Fitting a minibinder to a DUF6285 protein

A surface that mixes greasy and charged groups poses a chemical problem: a binder must cover hydrocarbon without stranding charges away from water. Our target, a DUF6285 domain-containing protein from Alcaligenaceae, offers such a site, built mostly from helices. All structures and outcomes here come from computation, not from experiment.

Target sequence: MNNRPYGNELLHAARQALLDGLLPLLPADRTYDALMIANAMAIAARELESRGWPDDRVNDQIARFYRDLGLGDAGASEAGLALKIRNRLIDKSQYPRLRVLLLAMTREKLAISNPKHLRK

Starting binder, 72 residues: GKSLEDKIKKKFYQPLILLFRIYITESEDGDKLFDIIDNENTSAEEILKALKKFVKKHGDDKDLKEIKKLIS

Predicted structure:
């Protein structure tokens, strides 16, 4: 039924093998590429470990926001919300509430992406 | 190399784009900025440049304070 090891466990193992076993053998001008590959594995592993949890929570938050506005449950996803915002389908009186929602969603997803890589 | 780095940076910027959308709707050139950030072929560098320019144009808007921290 469950197929162990899970994908996130495989990614962590592959990342460690790259860093411990392969990286020391690489020419200096390939070190940056190897570190980027390891980083991609770590991001993917964190995303798999959080599969369903951040997205389900975010979608539930969007659905609650829609219910408060009387919009129903249709399009309660990041993409659906983005489309409603772009098309100005959310009344401006709701923007303070929308801003709180958007900030919460952004912070949750950034935890997966490791925001340190983009602070410069 | 750079293609992988671009994808990693886009993974960071995609959540930020969602937050920026509310401020972009009120901008005079907002639809043009939406075209840039919604185009899957736009590089991470171009997205960040466009977002930084937008933040600079809006100056001391305290509602953007949290966003400035996330991209600085």
């Amino acid at each position: 039924m469950n197929n162990r090891p899970y994908g996130n466990e495989l990614l962590h193992a592959a990342r460690q093998a790259l860093l411990d076993g392969l990286l020391p053998l690489l020419p200096a001008d390939r070190t940056y590429d190897a570190l980027m590959i390891a980083n991609a594995m770590a991001i993917a592993a964190r995303e798999l470990e959080s599969r369903g949890w951040p997205d389900d929570r975010v979608n539930d938050q969007i659905a609650r926001f829609y219910r408060d506005l009387g919009l129903g449950d249709a399009g309660a996803s990041e993409a659906g919300l983005a489309l409603k915002i772009r098309n100005r389908l959310i009344d401006k009186s709701q923007y303070p509430r929308l801003r709180v929602l958007l900030l919460a969603m952004t912070r949750e997803k950034l935890a997966i992406s490791n925001p340190k890589h983009l602070r410069k | 190399g750079k293609s992988l780095e671009d994808k990693i940076k886009k993974k960071f910027y995609q959540p930020l784009i969602l937050l920026f959308r509310i401020y972009i709707t009120e901008s005079e050139d907002g639809d043009k900025l939406f075209d840039i950030i919604d185009n899957e072929n736009t590089s991470a560098e171009e997205i960040l440049k466009a977002l930084k320019k937008f933040v600079k144009k809006h100056g001391d808007d305290k509602d953007l304070k949290e966003i400035k921290k996330l991209i600085s």

Binder helix 1 runs along the site, helix 2 meets the target's Arg86 and Arg88, and helix 4 lies near its Leu103 and Arg107. Swaps are always in the binder, and each mutant is made from the best design so far, initially this one.

1. The Lys9→Arg, Lys11→Arg, Leu18→Glu, Asp35→Thr mutant is predicted to bind far worse than the starting design. It has no reliable modelled pose, so we reason from the old contacts. Leu18 lies against the target's Glu78, Leu102 and Met105, where a carboxylate would meet like charge and grease. Thr35 also cannot keep the salt bridge to target Arg86.

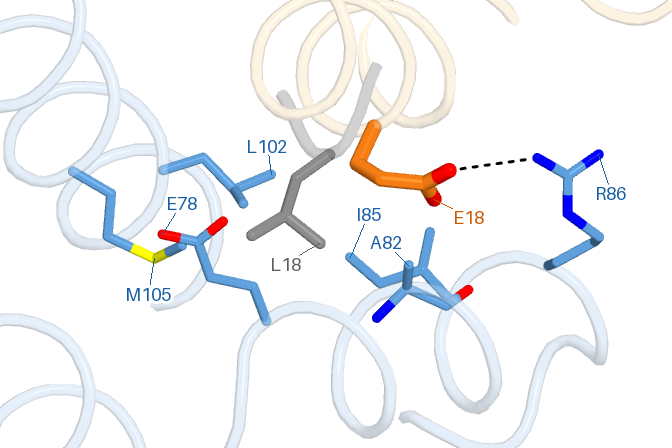
Leu18→Glu near target Glu78, Leu102 and Met105, with the old side chain gray, the new one orange and target residues blue. In every panel, a dashed line is a polar contact in that particular model; only those that persist from model to model count as bonds in the text.

2. Together, Glu5→Met, Tyr13→His and Asp38→Ser greatly weaken the predicted association. No dependable pose emerges. Methionine cannot be expected to reproduce Glu5's hydrogen bond to target Tyr32, and serine lacks the charge that pairs Asp38 with target Arg86. Either loss may matter; Tyr13 has no steady contact to lose.

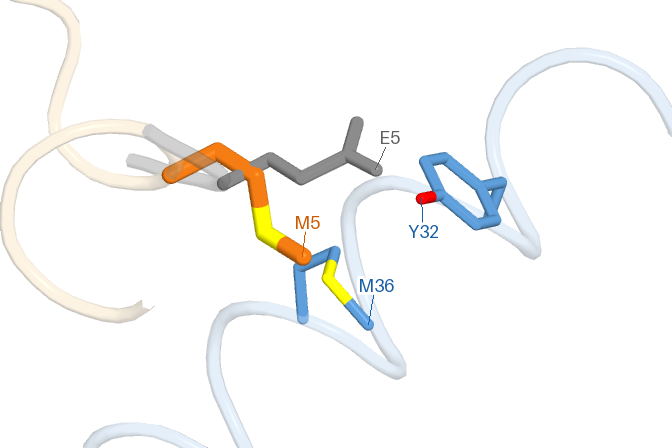
Glu5→Met, overlaid on the earlier pose, with target Tyr32 and Met36.

3. With Leu16→Trp, Leu18→Arg, Glu26→Ile and Asp31→Ser, binding should weaken sharply. The model cannot place this mutant with confidence. Arg18 brings charge to a largely nonpolar patch, Trp16 adds much bulk, and Ser31 gives up a salt bridge to target Arg88, all plausible costs.

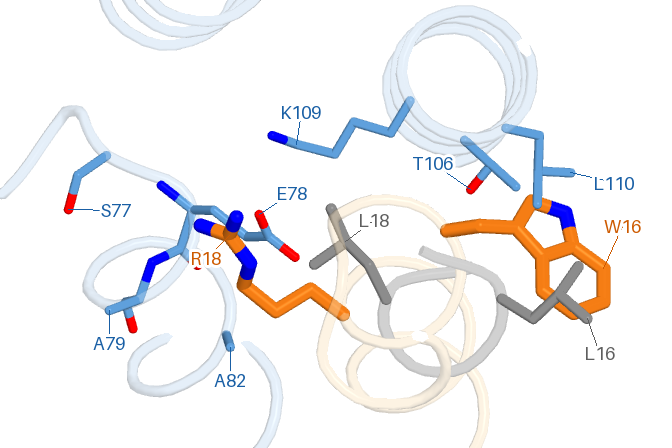
Leu18→Arg and Leu16→Trp, overlaid on the earlier pose, with target Glu78, Thr106 and Leu110.

4. For Glu5→Tyr, Leu18→Phe and Asp63→Glu, the prediction is much reduced binding. The pose is again uncertain. Phenylalanine keeps position 18 greasy, so any trouble there would concern shape. But Glu5's bond to target Tyr32 and Asp63's salt bridge to target Arg99 are also at risk.

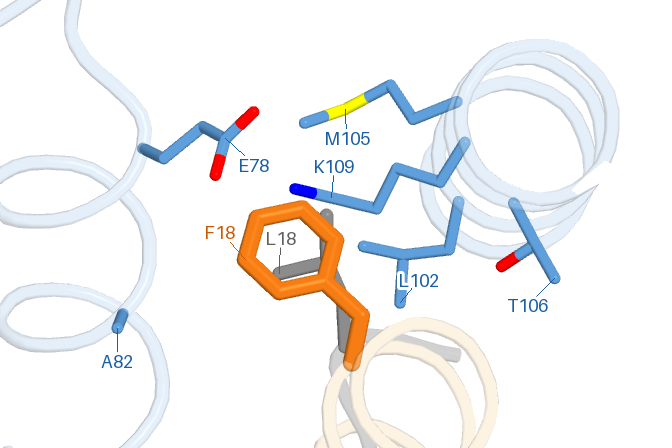
Leu18→Phe with target Glu78, Leu102 and Met105.

5. The Phe12→Glu, Pro15→Ala, Leu19→Ala mutant is expected to bind more strongly, and it becomes the best design so far. Phe12 packs against the target's Leu110 and Leu118; Glu12 keeps the first contact and adds a hydrogen bond to target Asn114. Ala15 preserves a backbone hydrogen bond to target Thr106, and Ala19 gains one while leaving the target's Leu102 and Leu103. Binder Glu26 now pairs with target Arg99. Small side chains may let the helix sit closer, though no swap is tested alone.

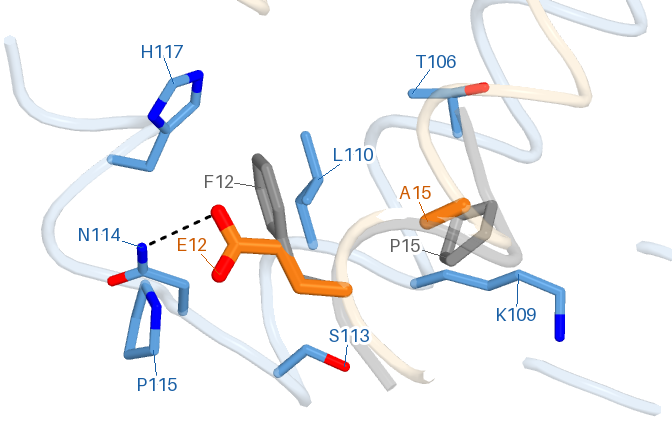
Pro15→Ala and Phe12→Glu with target Thr106, Leu110 and Asn114.

6. The Leu16→Trp, Ile22→Glu, Glu66→Ile mutant looks like a far poorer binder in the prediction. It yields no trustworthy pose. Ile22 nestles among the target's Tyr95, Leu98, Arg99 and Leu102, where glutamate would probably pay heavily for shedding water. Ile66 also forfeits a salt bridge to target Arg107.

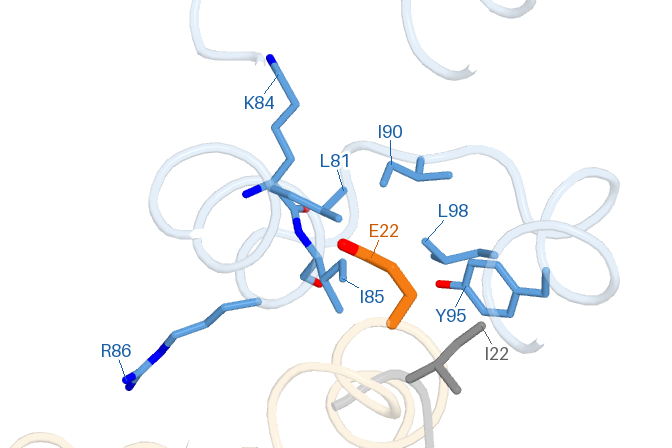
Ile22→Glu, overlaid on the earlier pose, with target Ile85, Tyr95 and Leu98.

7. Relative to the best design so far, Arg21→Val, Tyr23→Gly, Glu26→Gln and Lys69→Asn greatly weaken the modelled association. Arg21 packs against the target's Ala82 and Ile85, whereas short Val21 only grazes Ile85. Gly23 and Gln26 surrender a hydrogen bond and a salt bridge to target Arg99. New contacts, including Gln26's hydrogen bond to target Tyr95, apparently do not compensate.

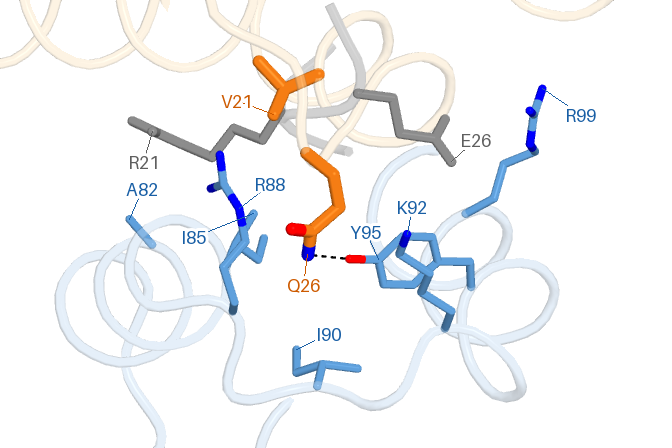
Glu26→Gln and Arg21→Val with target Ala82, Ile85, Tyr95 and Arg99.

8. When Glu12→Phe, Tyr23→Pro and Asp63→Glu are applied, binding should fall steeply. No convincing pose is found. Restoring Phe12 removes the group that hydrogen-bonds to target Asn114, a plausible cost. Proline can strain a helix, but this mutant cannot tell us whether Pro23 does, and Asp63 hardly reaches the target by now.

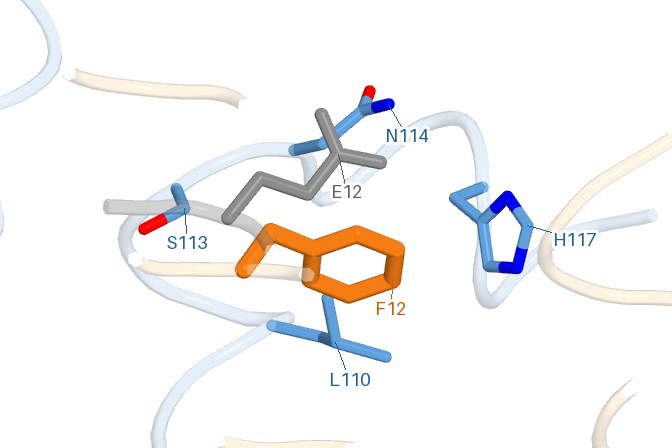
Glu12→Phe, overlaid on the earlier pose, with target Leu110 and Asn114.

9. The predicted verdict on Tyr23→His, Phe34→Ile and Asp38→Glu is much weaker binding. Phe34 and Asp38 both hold target Arg86, while their replacements merely brush it. His23 lets go of target Arg99, and binder Asp31 loses its bridge to target Arg88. Glu38 keeps the charge yet loses the pairing, which suggests that geometry matters too.

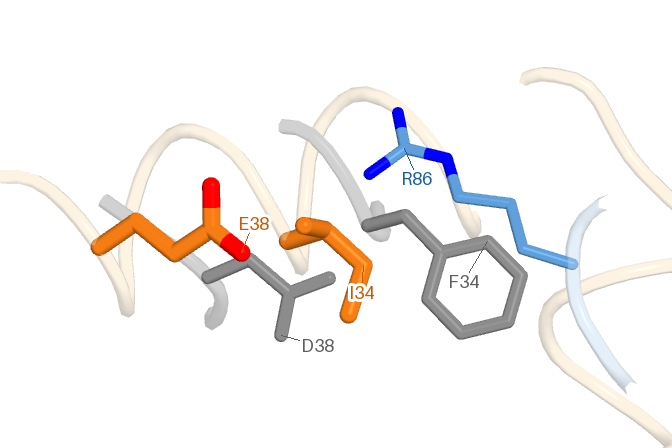
Phe34→Ile and Asp38→Glu with target Arg86.

10. The Lys11→Glu, Arg21→Tyr, Ile24→Thr, Asp35→Leu mutant is computed to bind far more weakly. Its placement is unresolved. Lys11 forms a salt bridge with target Glu47, so reversing its charge probably turns attraction into repulsion. Leu35 meanwhile offers no charge to target Arg86.

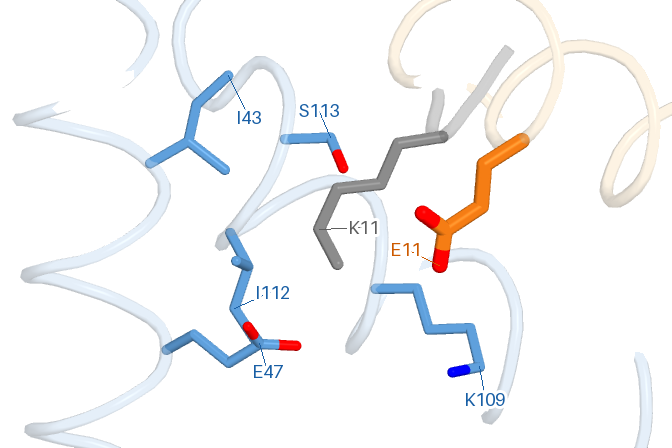
Lys11→Glu, overlaid on the earlier pose, with target Ile43 and Glu47.

11. The Leu16→Val, Ile22→Val, Tyr23→Pro, Thr25→Ala mutant is predicted to bind about as well as the best design so far, and is not carried forward. Val22 keeps three of isoleucine's target partners, losing Leu102, and Ala25 retains the backbone hydrogen bond to target Arg88. Pro23 still rests on target Arg99, so proline here is unlikely to explain mutant 8 by itself. New contacts from binder Asp61 and Ile67 may offset the trimming.

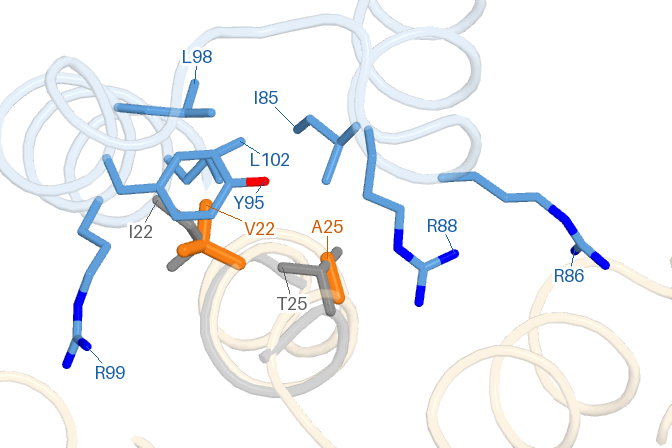
Ile22→Val and Thr25→Ala with target Arg88, Tyr95, Leu98 and Leu102.

12. Combining Gly1→Tyr, Glu12→Trp, Leu16→Tyr and Glu66→Gly greatly weakens the predicted association. Trp12 and Tyr16 find hydrogen bonds, to the target's Ser113 backbone and His117 respectively. However, the bonds to target Asn114 and Arg107 disappear, and binder Ala19 no longer packs on target Thr106. The large rings may prop the helix away.

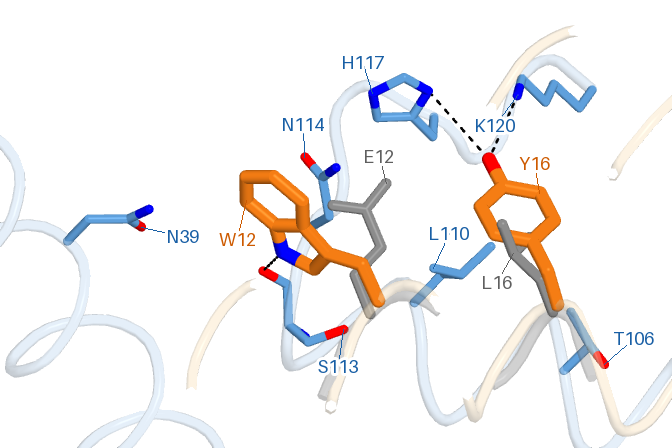
Glu12→Trp and Leu16→Tyr with target Leu110, Ser113, Asn114 and His117.

13. With Glu12→Lys, Ile24→Lys and Asp35→Leu, binding should be far weaker. The model settles on no firm pose. Lysine cannot accept a hydrogen bond from target Asn114, and Lys24 puts positive charge near target Arg88. The loss of Asp35's salt bridge is a third suspect.

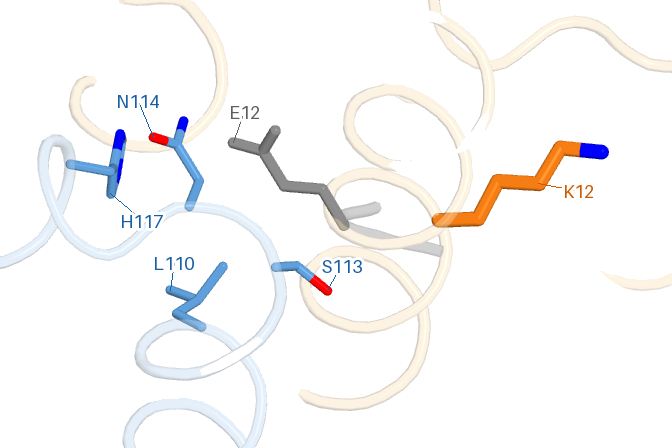
Glu12→Lys, overlaid on the earlier pose, with target Leu110 and Asn114.

14. For Glu12→Gln, Phe34→Tyr, Asp35→Lys and Val55→Phe, the forecast is a large drop in binding. Gln12 hydrogen-bonds to the target's Ser113 backbone instead of Asn114. Tyr34 still packs against target Arg86 but loses the backbone hydrogen bond, and Lys35 makes no lasting contact. Every mutant lacking Asp35 has fared badly, suggesting that its charge matters.

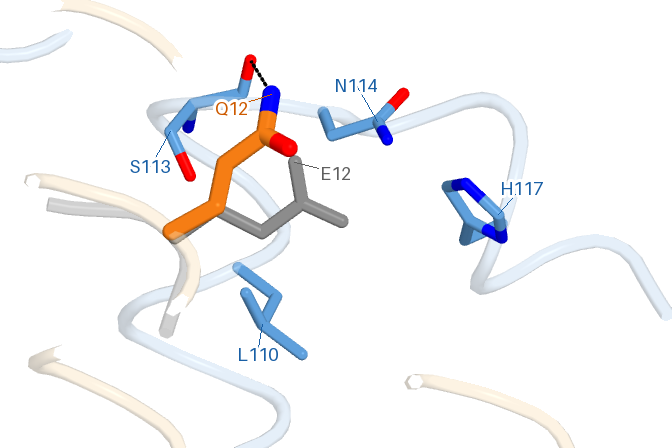
Glu12→Gln with target Leu110, Ser113 and Asn114.

15. The Lys11→Ile, Leu16→Met, Ile24→Leu, Leu70→Ile mutant is expected to bind much more weakly. Ile11 trades the salt bridge to target Glu47 for packing on target Leu10. Met16 shifts from target Leu110 to His117, and Ile70 touches target Thr106 but loses the backbone bond to His117. These changes suggest a binder displaced from its seat.

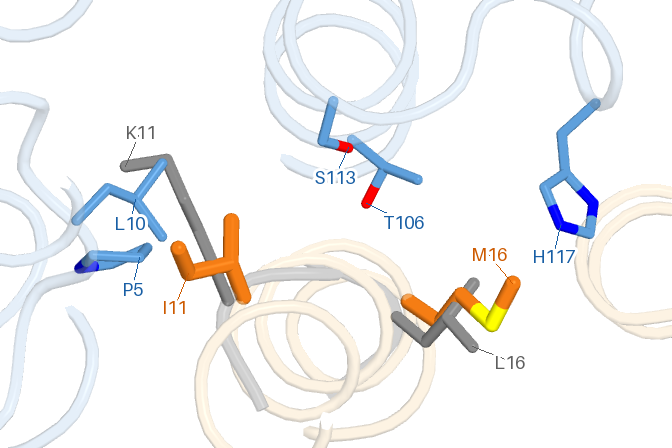
Lys11→Ile and Leu16→Met, with the old binder overlaid on the new pose, near target Leu10 and His117.

16. The Gly1→Ser, Lys2→Glu, Leu16→Ile, Leu70→Phe mutant looks like a better binder in the prediction and becomes the best design so far. Phe70 keeps the backbone hydrogen bond to target His117 and spreads its ring over the target's Leu103, Thr106 and Leu110. Ile16 stays on target Leu110, and binder Thr25 gains hydrogen bonds to the target's Ile85 backbone and Arg88. Ser1 and Glu2 make no steady contact, so the added nonpolar packing is a likely, though unisolated, cause.

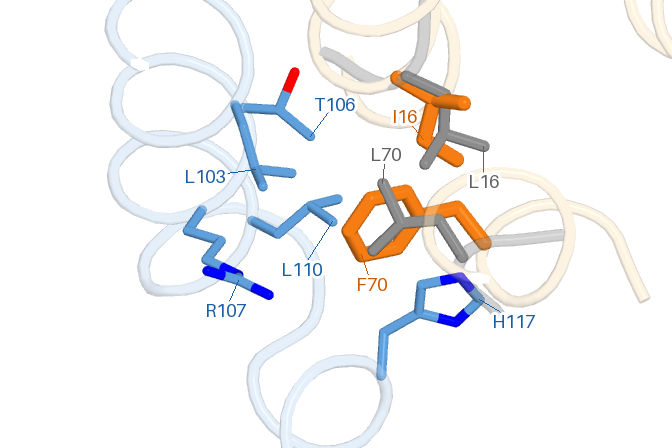
Leu70→Phe and Leu16→Ile with target Leu103, Thr106, Leu110 and His117.

17. Relative to that design, Leu4→Arg, Asp31→Lys, Phe34→Glu and Glu66→Arg greatly weaken the modelled association. No pose is dependable. Lys31 and Arg66 would face like charges in the target's Arg88 and Arg107, replacing salt bridges. Arg4 also carries charge onto the greasy patch formed by target Met36, Ile37 and Ala40.

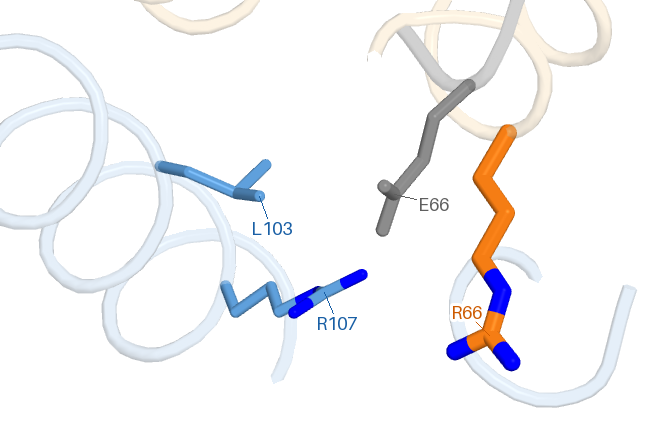
Glu66→Arg, overlaid on the earlier pose, with target Leu103 and Arg107.

18. When Ala15→Asp, Ile16→Phe and Arg21→Tyr are applied, binding should weaken greatly. The pose remains in doubt. Ala15 sits close against the target's Thr106, Lys109 and Leu110, perhaps too close for a carboxylate. Phe16 may crowd the same region, and Tyr21 replaces a flexible chain on target Ile85 with a rigid ring.

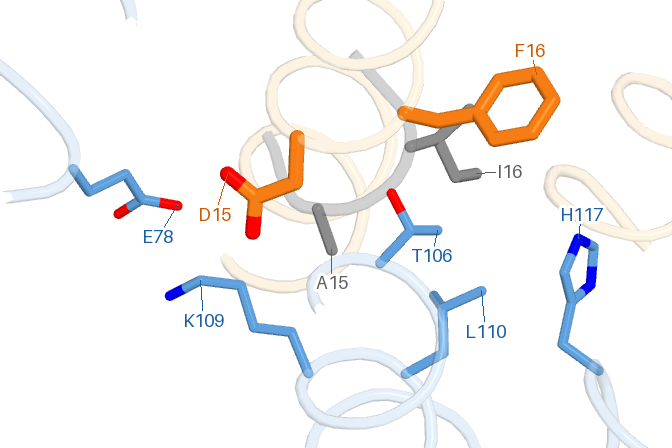
Ala15→Asp and Ile16→Phe, overlaid on the earlier pose, with target Thr106, Lys109 and Leu110.

The best design overall is mutant 16, which also carries the three swaps of mutant 5. It has a confidently modelled interface and is predicted to bind far better than the start.

Final binder: SESLEDKIKKKEYQAIILAFRIYITESEDGDKLFDIIDNENTSAEEILKALKKFVKKHGDDKDLKEIKKFIS

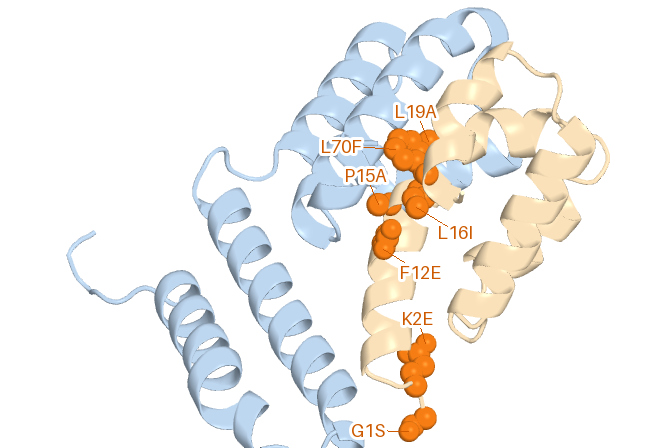
The final complex, with the target pale blue, the binder pale orange and side chains that differ from the start as orange spheres.

What does this target want? Because swaps come in groups, each preference is an inference. The predictions favor nonpolar side chains along binder helix 1: Leu4 and Ile8 on the patch around target Met36, Leu18 by target Met105, and isoleucine or valine at 22 by target Leu98. Around the target's Thr106 and Leu110, they favor alanine at 15 and 19, a compact branched residue at 16, and Phe70 reaching in from helix 4.

Around this core, they favor matched polar partners. Binder Asp31, Asp35, Asp38 and Glu66 meet the target's Arg88, Arg86 and Arg107, with Phe34 packing on Arg86. Binder Lys11 pairs with target Glu47, Glu5 and Glu12 hydrogen-bond to target Tyr32 and Asn114, and Arg21 lies along target Ile85. The changes to avoid, on these predictions, are charges at 4, 15, 18 or 22, aromatic rings at 12, 16, 18 or 21, and removal or reversal of the charges that form those salt bridges.